Engineer: The target is a DUF86 domain-containing protein from Oceanospirillales.

Target sequence: MTSTTILEATEKLDQFIHVLDDLYWESSQMEHKDILHNLARNLTDELIELHKVSIQDGHFKYEPISEQLRTISPQLAWLGDNLSMVARRTRTFSDAQPMVREIQMLIN

Starting nanobody, numbered sequentially along the chain: QVQLQESGGGLVQPGGSLRLSCAASGTLFRFFLSGWYRQAPGKERELVASISFGGRTNYAESVEGRFTISRDNVKNTLYLQMNSLKPEDTAMYYCRDDDLGSWGQGTQVTVSS

Predicted starting complex, target first:
């Protein structure tokens, strides 16, 4: 597998955060919303750090910046396992399903 | 602890404009799921505008088309641009974020002759 660049990671995080927003809006259960909130908060914080990187450095290999990012791996795994219960719309499920694995690999 | 400070209120004539600002103090706090609320004398506090972490906005019907919520994560500031102000918009305005449990003092907006 080739390494993901900072530019690629930024795009993947941004896309996934938008999908998390869709999932949050669709979710009716408080426990699901709490998990989505925590995932979105930590990934948003990472995205903000990546936006501070110079555009000239965007081709370098991505490495996670935030120490807290590792703390979300269990909730991300839970989302992958339970996506059918969280996503109410077929479109949202289809968009989210491959992205969960991509983000898991991105943050190790 | 994070403290929110609203500013930008004042006295304005009908049809005028104001921009409210909400500054956050705190080490790593950033606006995430945020909103502006208002409370007129003798009434309950009501949501005026909200912005989600993905940037989706929602507005109370009474202000849609006239008010715009926005967020600047670099300056760590939440804004409410209020145009075409009406006497009915007179209220104390508060900002809030889902990660906070308390209200600030607010900023007064008065639309009157």
């Amino acid at each position: 597998m080739t390494s993901t660049t900072i530019l690629e990671a930024t795009e993947k995080l941004d896309q996934f955060i938008h999908v998390l927003d869709d999932l949050y809006w669709e979710s009716s259960q408080m426990e699901h919303k709490d998990i989505l909130h925590n995932l979105a908060r930590n990934l948003t914080d990472e995205l903000i750090e990546l936006h501070k990187v110079s555009i000239q450095d965007g081709h370098f290999k991505y490495e996670p910046i935030s120490e807290q990012l590792r703390t979300i791996s269990p909730q991300l795994a839970w989302l992958g396992d339970n996506l059918s219960m969280v996503a109410r719309r077929t479109r949202t499920f289809s968009d989210a399903q491959p992205m969960v694995r991509e983000i898991q690999m991105l943050i190790n | 602890q994070v403290q929110l400070q609203e500013s930008g209120g004042g006295l304005v004539q009908p049809g005028g404009s104001l921009r409210l600002s909400c500054a956050a103090s705190g080490t790593l706090f950033r606006f995430f799921l945020s909103g502006w609320y208002r409370q007129a004398p003798g009434k309950e506090r009501e949501l005026v505008a909200s912005i989600s972490f993905g940037g989706r906005t929602n507005y109370a019907e009474s202000v849609e088309g006239r008010f715009t919520i926005s967020r600047d994560n670099v300056k760590n500031t939440l804004y409410l641009q209020m145009n075409s102000l009406k006497p009915e918009d007179t209220a104390m305005y508060y900002c809030r974020d889902d990660d906070l449990g308390s209200w600030g003092q607010g900023t007064q907006v008065t639309v009157s002759s």

Analyst: Every structure and binding effect here is a prediction from modelled interfaces, not a measurement.

Engineer: True or false: with R56Y in CDR2, the nanobody no longer binds as well as the starting design.

Analyst: True, it is predicted to bind less well. Binder R56 forms a salt bridge with target D22 and rests against W25. With tyrosine, no reliable binding arrangement emerges, perhaps because the charge pairing is gone. We keep arginine.

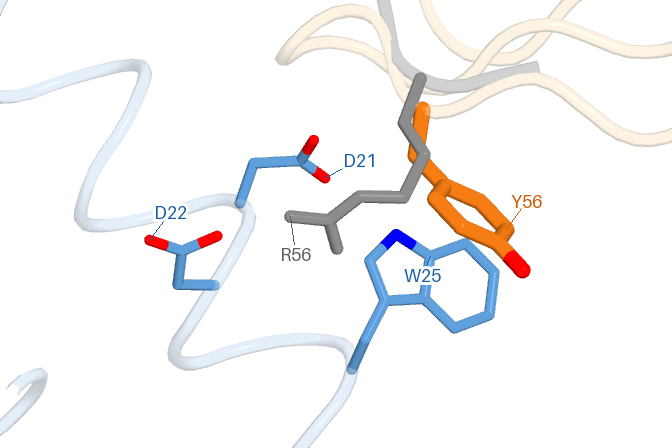
R56Y near target D21, D22 and W25, with the old side chain gray, the new one orange and target residues blue. Throughout, dashed lines are the polar contacts of just the one model drawn; some don't hold up in repeat predictions, and the text doesn't count them.

Engineer: After the F53M mutation, also in CDR2, does binding go down?

Analyst: Yes, predicted binding drops. Binder F53 lies against target L20, D21, Y24 and A40, while the methionine version has no convincing placement. A flexible chain probably fills this largely hydrophobic patch less well than a flat ring. Phenylalanine stays.

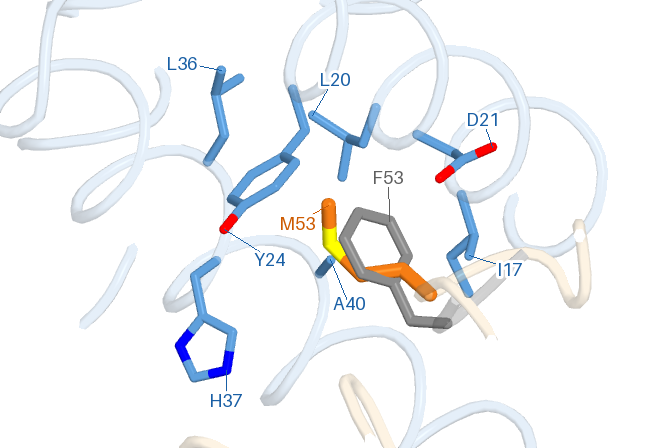
F53M with target L20, D21, Y24 and A40.

Engineer: Should F32L, in CDR1, be considered a gain-of-binding variant?

Analyst: Yes, it is predicted to gain. Binder F32 contacts target H37, A40 and R41, whereas leucine contacts R41 and T44. Binder L33 and F53 now reach H37. Binder R30 gives up a backbone hydrogen bond to target R41, but leaves the like-charged K52 and forms a salt bridge with D45. The smaller side chain may let the loops settle more comfortably. F32L is carried forward.

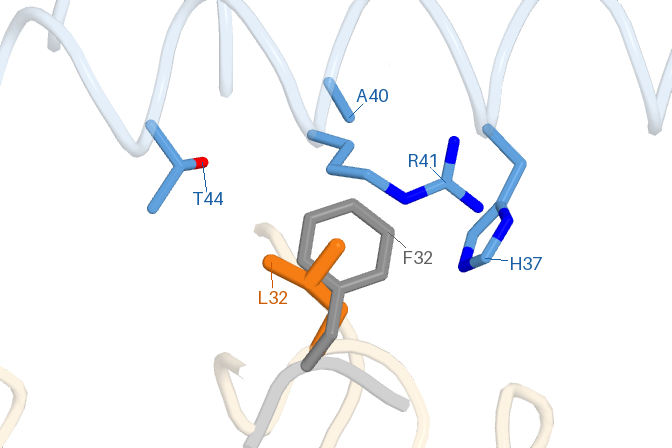
F32L with target H37, A40, R41 and T44.

Engineer: Suppose G54A were present in CDR2. Would this be a poorer binder than the best design so far?

Analyst: No, it is expected to be about as good. The backbone of binder G54 hydrogen-bonds to target H18 and D21. Alanine keeps the D21 bond and trades the other for packing against I17 and H18, apparently an even exchange. We keep glycine.

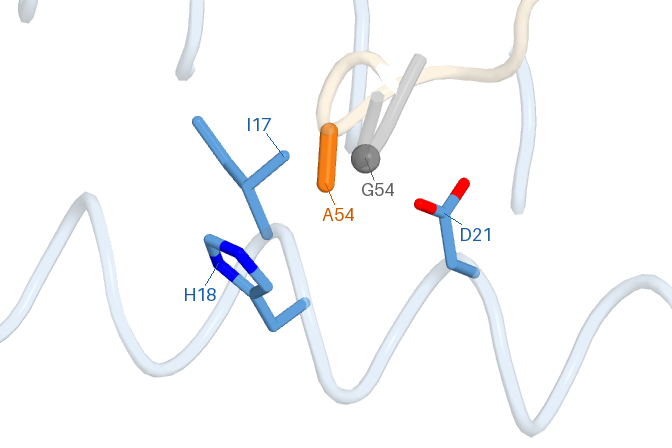
G54A with target I17, H18 and D21.

Engineer: Which direction does binding move with F53K?

Analyst: Sharply downward, in the prediction. The binder's ring touches target L20, D21, Y24, H37 and A40, and with lysine the complex becomes uncertain. Burying a charge among those side chains is probably costly, even with D21 nearby. The mutation is dropped.

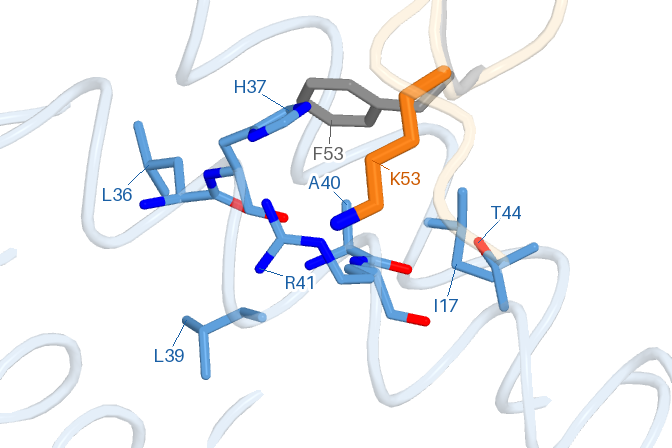
F53K laid onto the earlier design's pose, near target L36, H37, A40 and R41.

Engineer: True or false: with G54Y, the nanobody binds less well than the best design so far.

Analyst: True, much less well by prediction. Glycine holds the binder's backbone close to target H18 and D21, and the tyrosine version finds no dependable fit. There is likely too little room for a ring, so glycine remains.

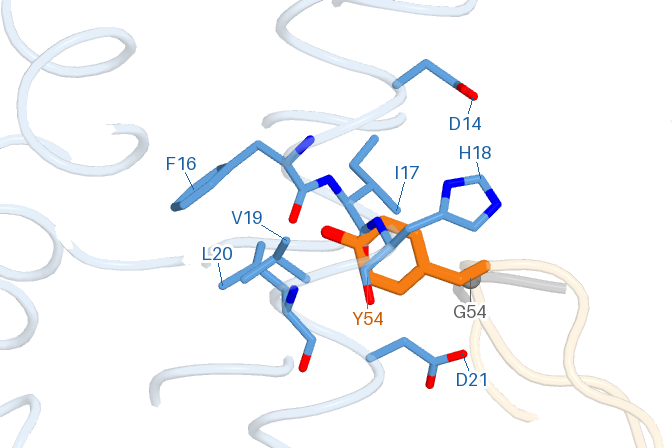
G54Y laid onto the earlier design's pose, near target I17, H18 and D21.

Engineer: Does binding fall after F53Q?

Analyst: Yes, computed binding falls steeply. The ring that covers target L20, Y24 and A40 is gone, and no trustworthy arrangement replaces it. Glutamine is neutral, which suggests that losing the hydrophobic ring is damaging even without an added charge. We keep F53.

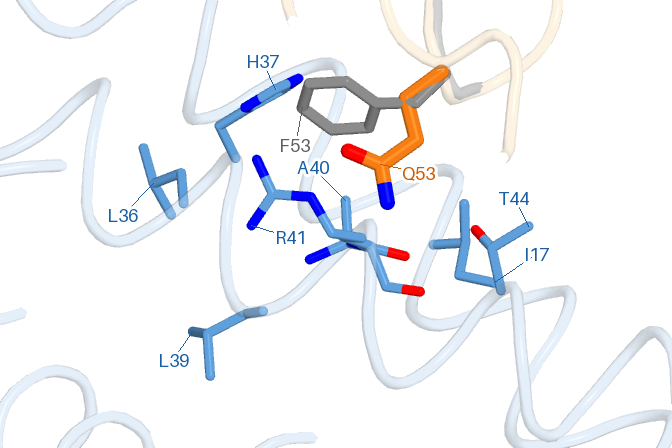
F53Q laid onto the earlier design's pose, near target L36, H37, A40 and R41.

Engineer: Does D99H, in CDR3, count as a gain-of-binding variant?

Analyst: Yes, a gain is predicted. Binder D99 forms a salt bridge with target R41, while histidine lies against target H37 instead. Ring packing may be worth more here than a charge pair that competes with water. D99H joins F32L.

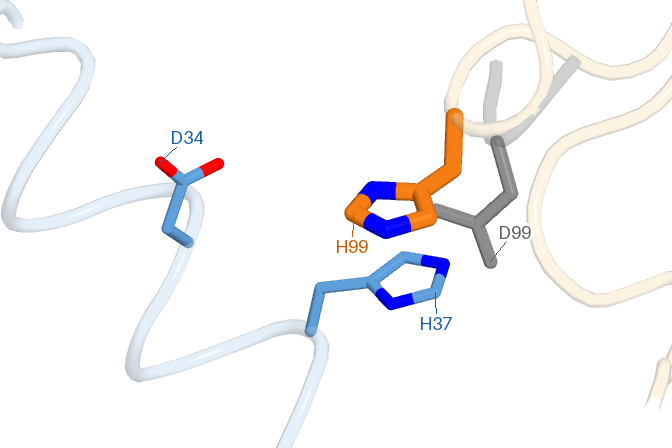
D99H with target D34 and H37, the old binder laid onto the new pose.

Engineer: Suppose we add L33S in CDR1. Would the binder be poorer?

Analyst: Yes, far poorer in the model. In the best design so far, binder L33 leans on target Y24, which serine hardly reaches. That aromatic ring seems to need a sizeable nonpolar partner, so leucine stays.

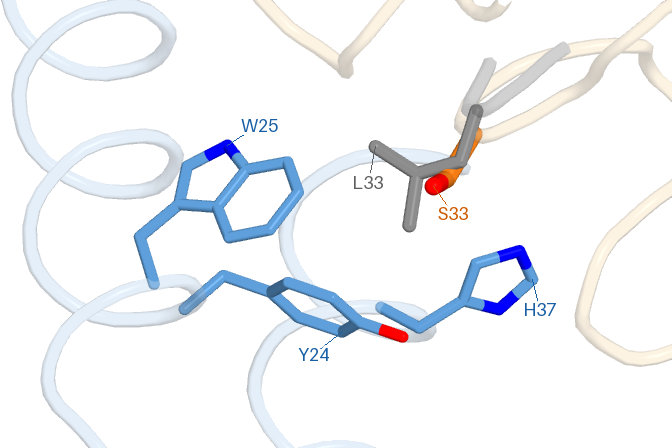
L33S with target Y24, W25 and H37.

Engineer: Which way does binding move with S52L in CDR2?

Analyst: Upward, according to the prediction. Binder S52 hydrogen-bonds to target D21, and leucine packs against that residue instead. The larger nonpolar surface, next to target W25, plausibly outweighs the lost bond. S52L is kept alongside F32L and D99H.

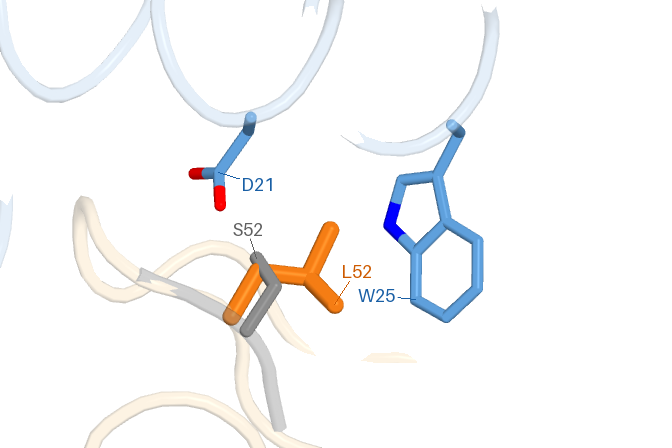
S52L with target D21 and W25.

Engineer: True or false: with the reversion H99D, the nanobody no longer binds as well.

Analyst: True, predicted binding is weaker. By this step, binder H99 packs against target Y24, K33, D34 and H37, and hydrogen-bonds to Y24 and D34. Aspartate restores the R41 salt bridge and hydrogen-bonds to H37. Elsewhere, the backbones of binder G55 and R56 bond to target D21, and binder R30 replaces N73 against target I48. These gains apparently cannot make up for histidine's broad contact, so H99 stays.

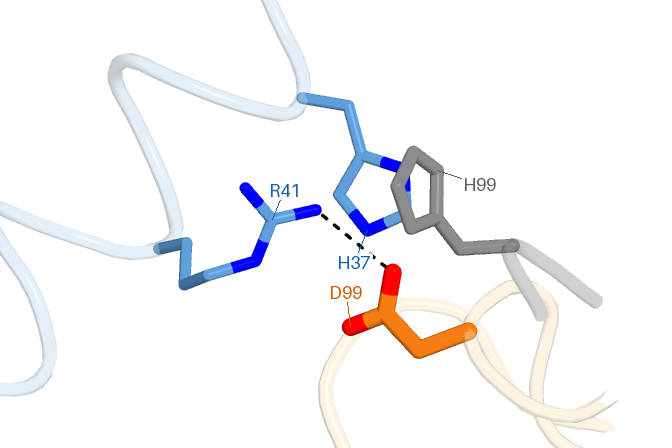
H99D with target H37 and R41, the old binder laid onto the new pose.

Engineer: With L52 and H99 now in place, does G54Y lower binding?

Analyst: Yes, the predicted loss is again large. The binder's G54 backbone still bonds to target H18 and D21, and tyrosine still yields no credible complex. The intervening mutations do not seem to have opened any room, and we reject it.

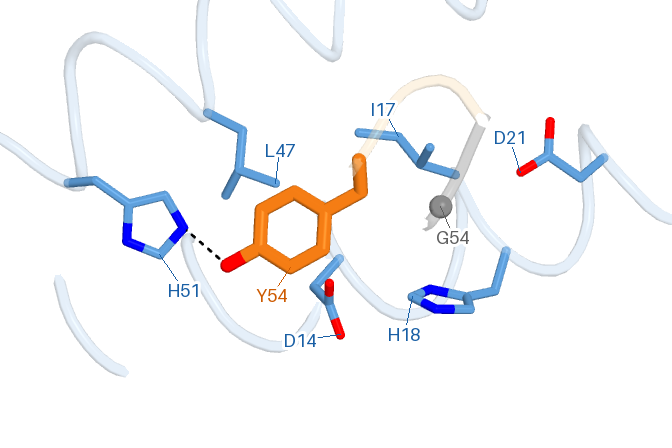
G54Y with target I17, H18 and D21.

Engineer: Should F53Y be considered a gain in binding?

Analyst: No, it is predicted to lose heavily. Tyrosine keeps the packing on target L20, Y24, H37 and A40 and the backbone bond to D21, and adds a hydrogen bond to H37. However, it stops packing against target D21 and L36, while binder H99 loses its contacts with Y24 and K33. The extra hydroxyl may unsettle both the ring's seat and CDR3. Phenylalanine stays.

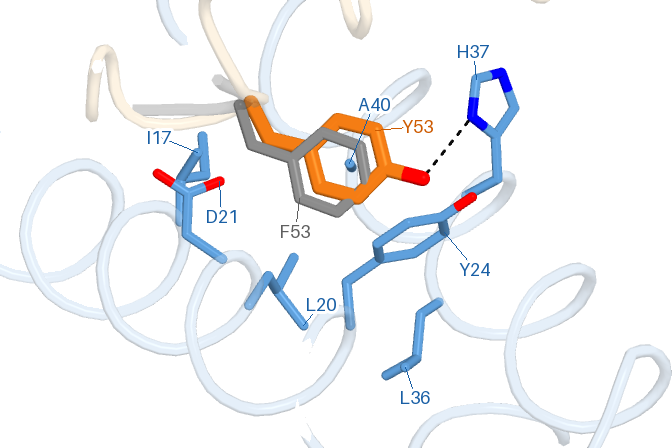
F53Y with target L20, D21, Y24, L36, H37 and A40.

Engineer: Suppose G54S were present. Would it make a poorer binder?

Analyst: No, a better one is predicted. Like alanine, serine exchanges glycine's backbone bond to target H18 for packing against I17 and H18, and retains the backbone bond to D21. It also adds a side-chain hydrogen bond to D21, which may explain why it helps where alanine is neutral. G54S is carried forward.

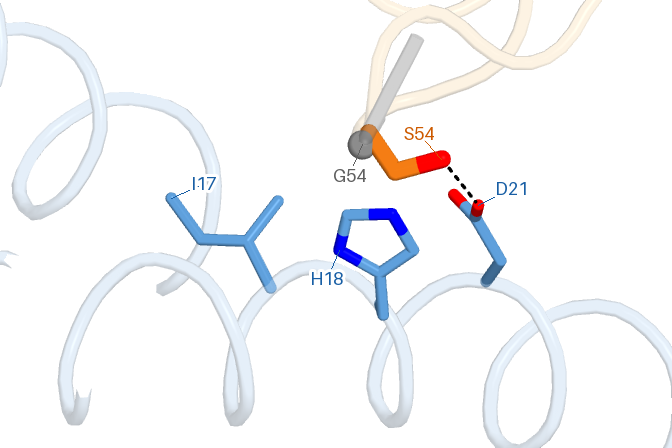
G54S with target I17, H18 and D21.

Engineer: Where does binding go with S54T?

Analyst: Far downward, in the model. Binder S54 fits against target I17, H18 and D21, but the threonine version cannot be placed with confidence. The hydroxyl is still available, so the added methyl branch probably crowds the site or strains the loop. We keep serine.

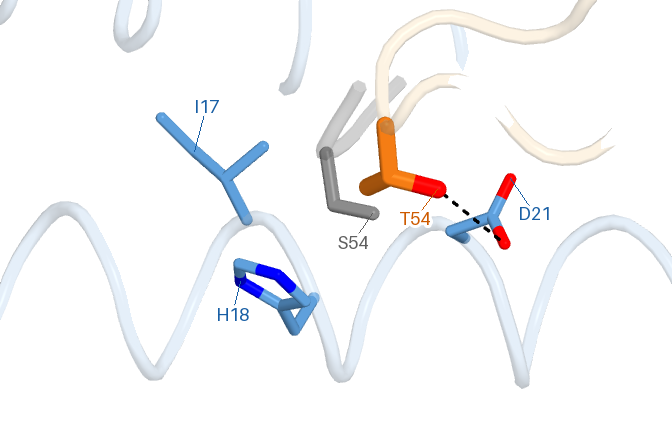
S54T with target I17, H18 and D21.

Engineer: True or false: with H99N, the nanobody binds less well than the best design so far.

Analyst: True, it is expected to bind far less well. Asparagine touches only target H37, losing histidine's packing on Y24, K33 and D34 and its hydrogen bonds to Y24 and D34. Binder R30 also comes away from target R41. A small amide seems unable to span what the ring does, so histidine stays.

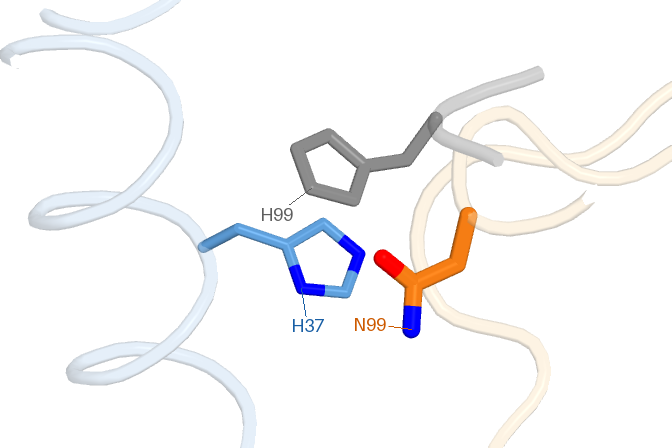
H99N with target H37, the old binder laid onto the new pose.

Engineer: Which design is best overall?

Analyst: The one carrying F32L, S52L, G54S and D99H. It is predicted to bind far better than the start, with a confidently modelled interface.

Its sequence: QVQLQESGGGLVQPGGSLRLSCAASGTLFRFLLSGWYRQAPGKERELVASILFSGRTNYAESVEGRFTISRDNVKNTLYLQMNSLKPEDTAMYYCRDDHLGSWGQGTQVTVSS

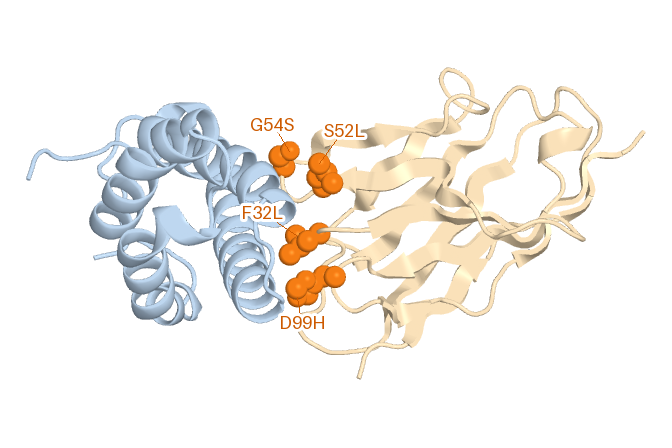
The final complex, with the target pale blue, the binder pale orange and side chains that differ from the start as orange spheres.

Engineer: What does this target want from a binder?

Analyst: The predictions favor close packing on its helices, supported by well-placed hydrogen bonds. Binder position 53 needs phenylalanine against target L20, Y24, L36, H37 and A40. Leucine suits binder position 32 against target H37, R41 and T44, position 33 against Y24, and position 52 against D21 and W25. Binder position 54 needs a small, unbranched residue, preferably serine bonding to target D21. At binder position 99, histidine is favored, reaching target Y24, K33, D34 and H37. Binder R30 pairs with target D45 and binder N73 touches I48, though neither is tested by mutation.

The predictions argue against flexible, charged or hydroxyl-bearing replacements for binder F53, bulk or branching at 54, serine at 33, and aspartate or asparagine at 99. Tyrosine at 56 is also disfavored in the starting design, although R56 is not among the final contacts.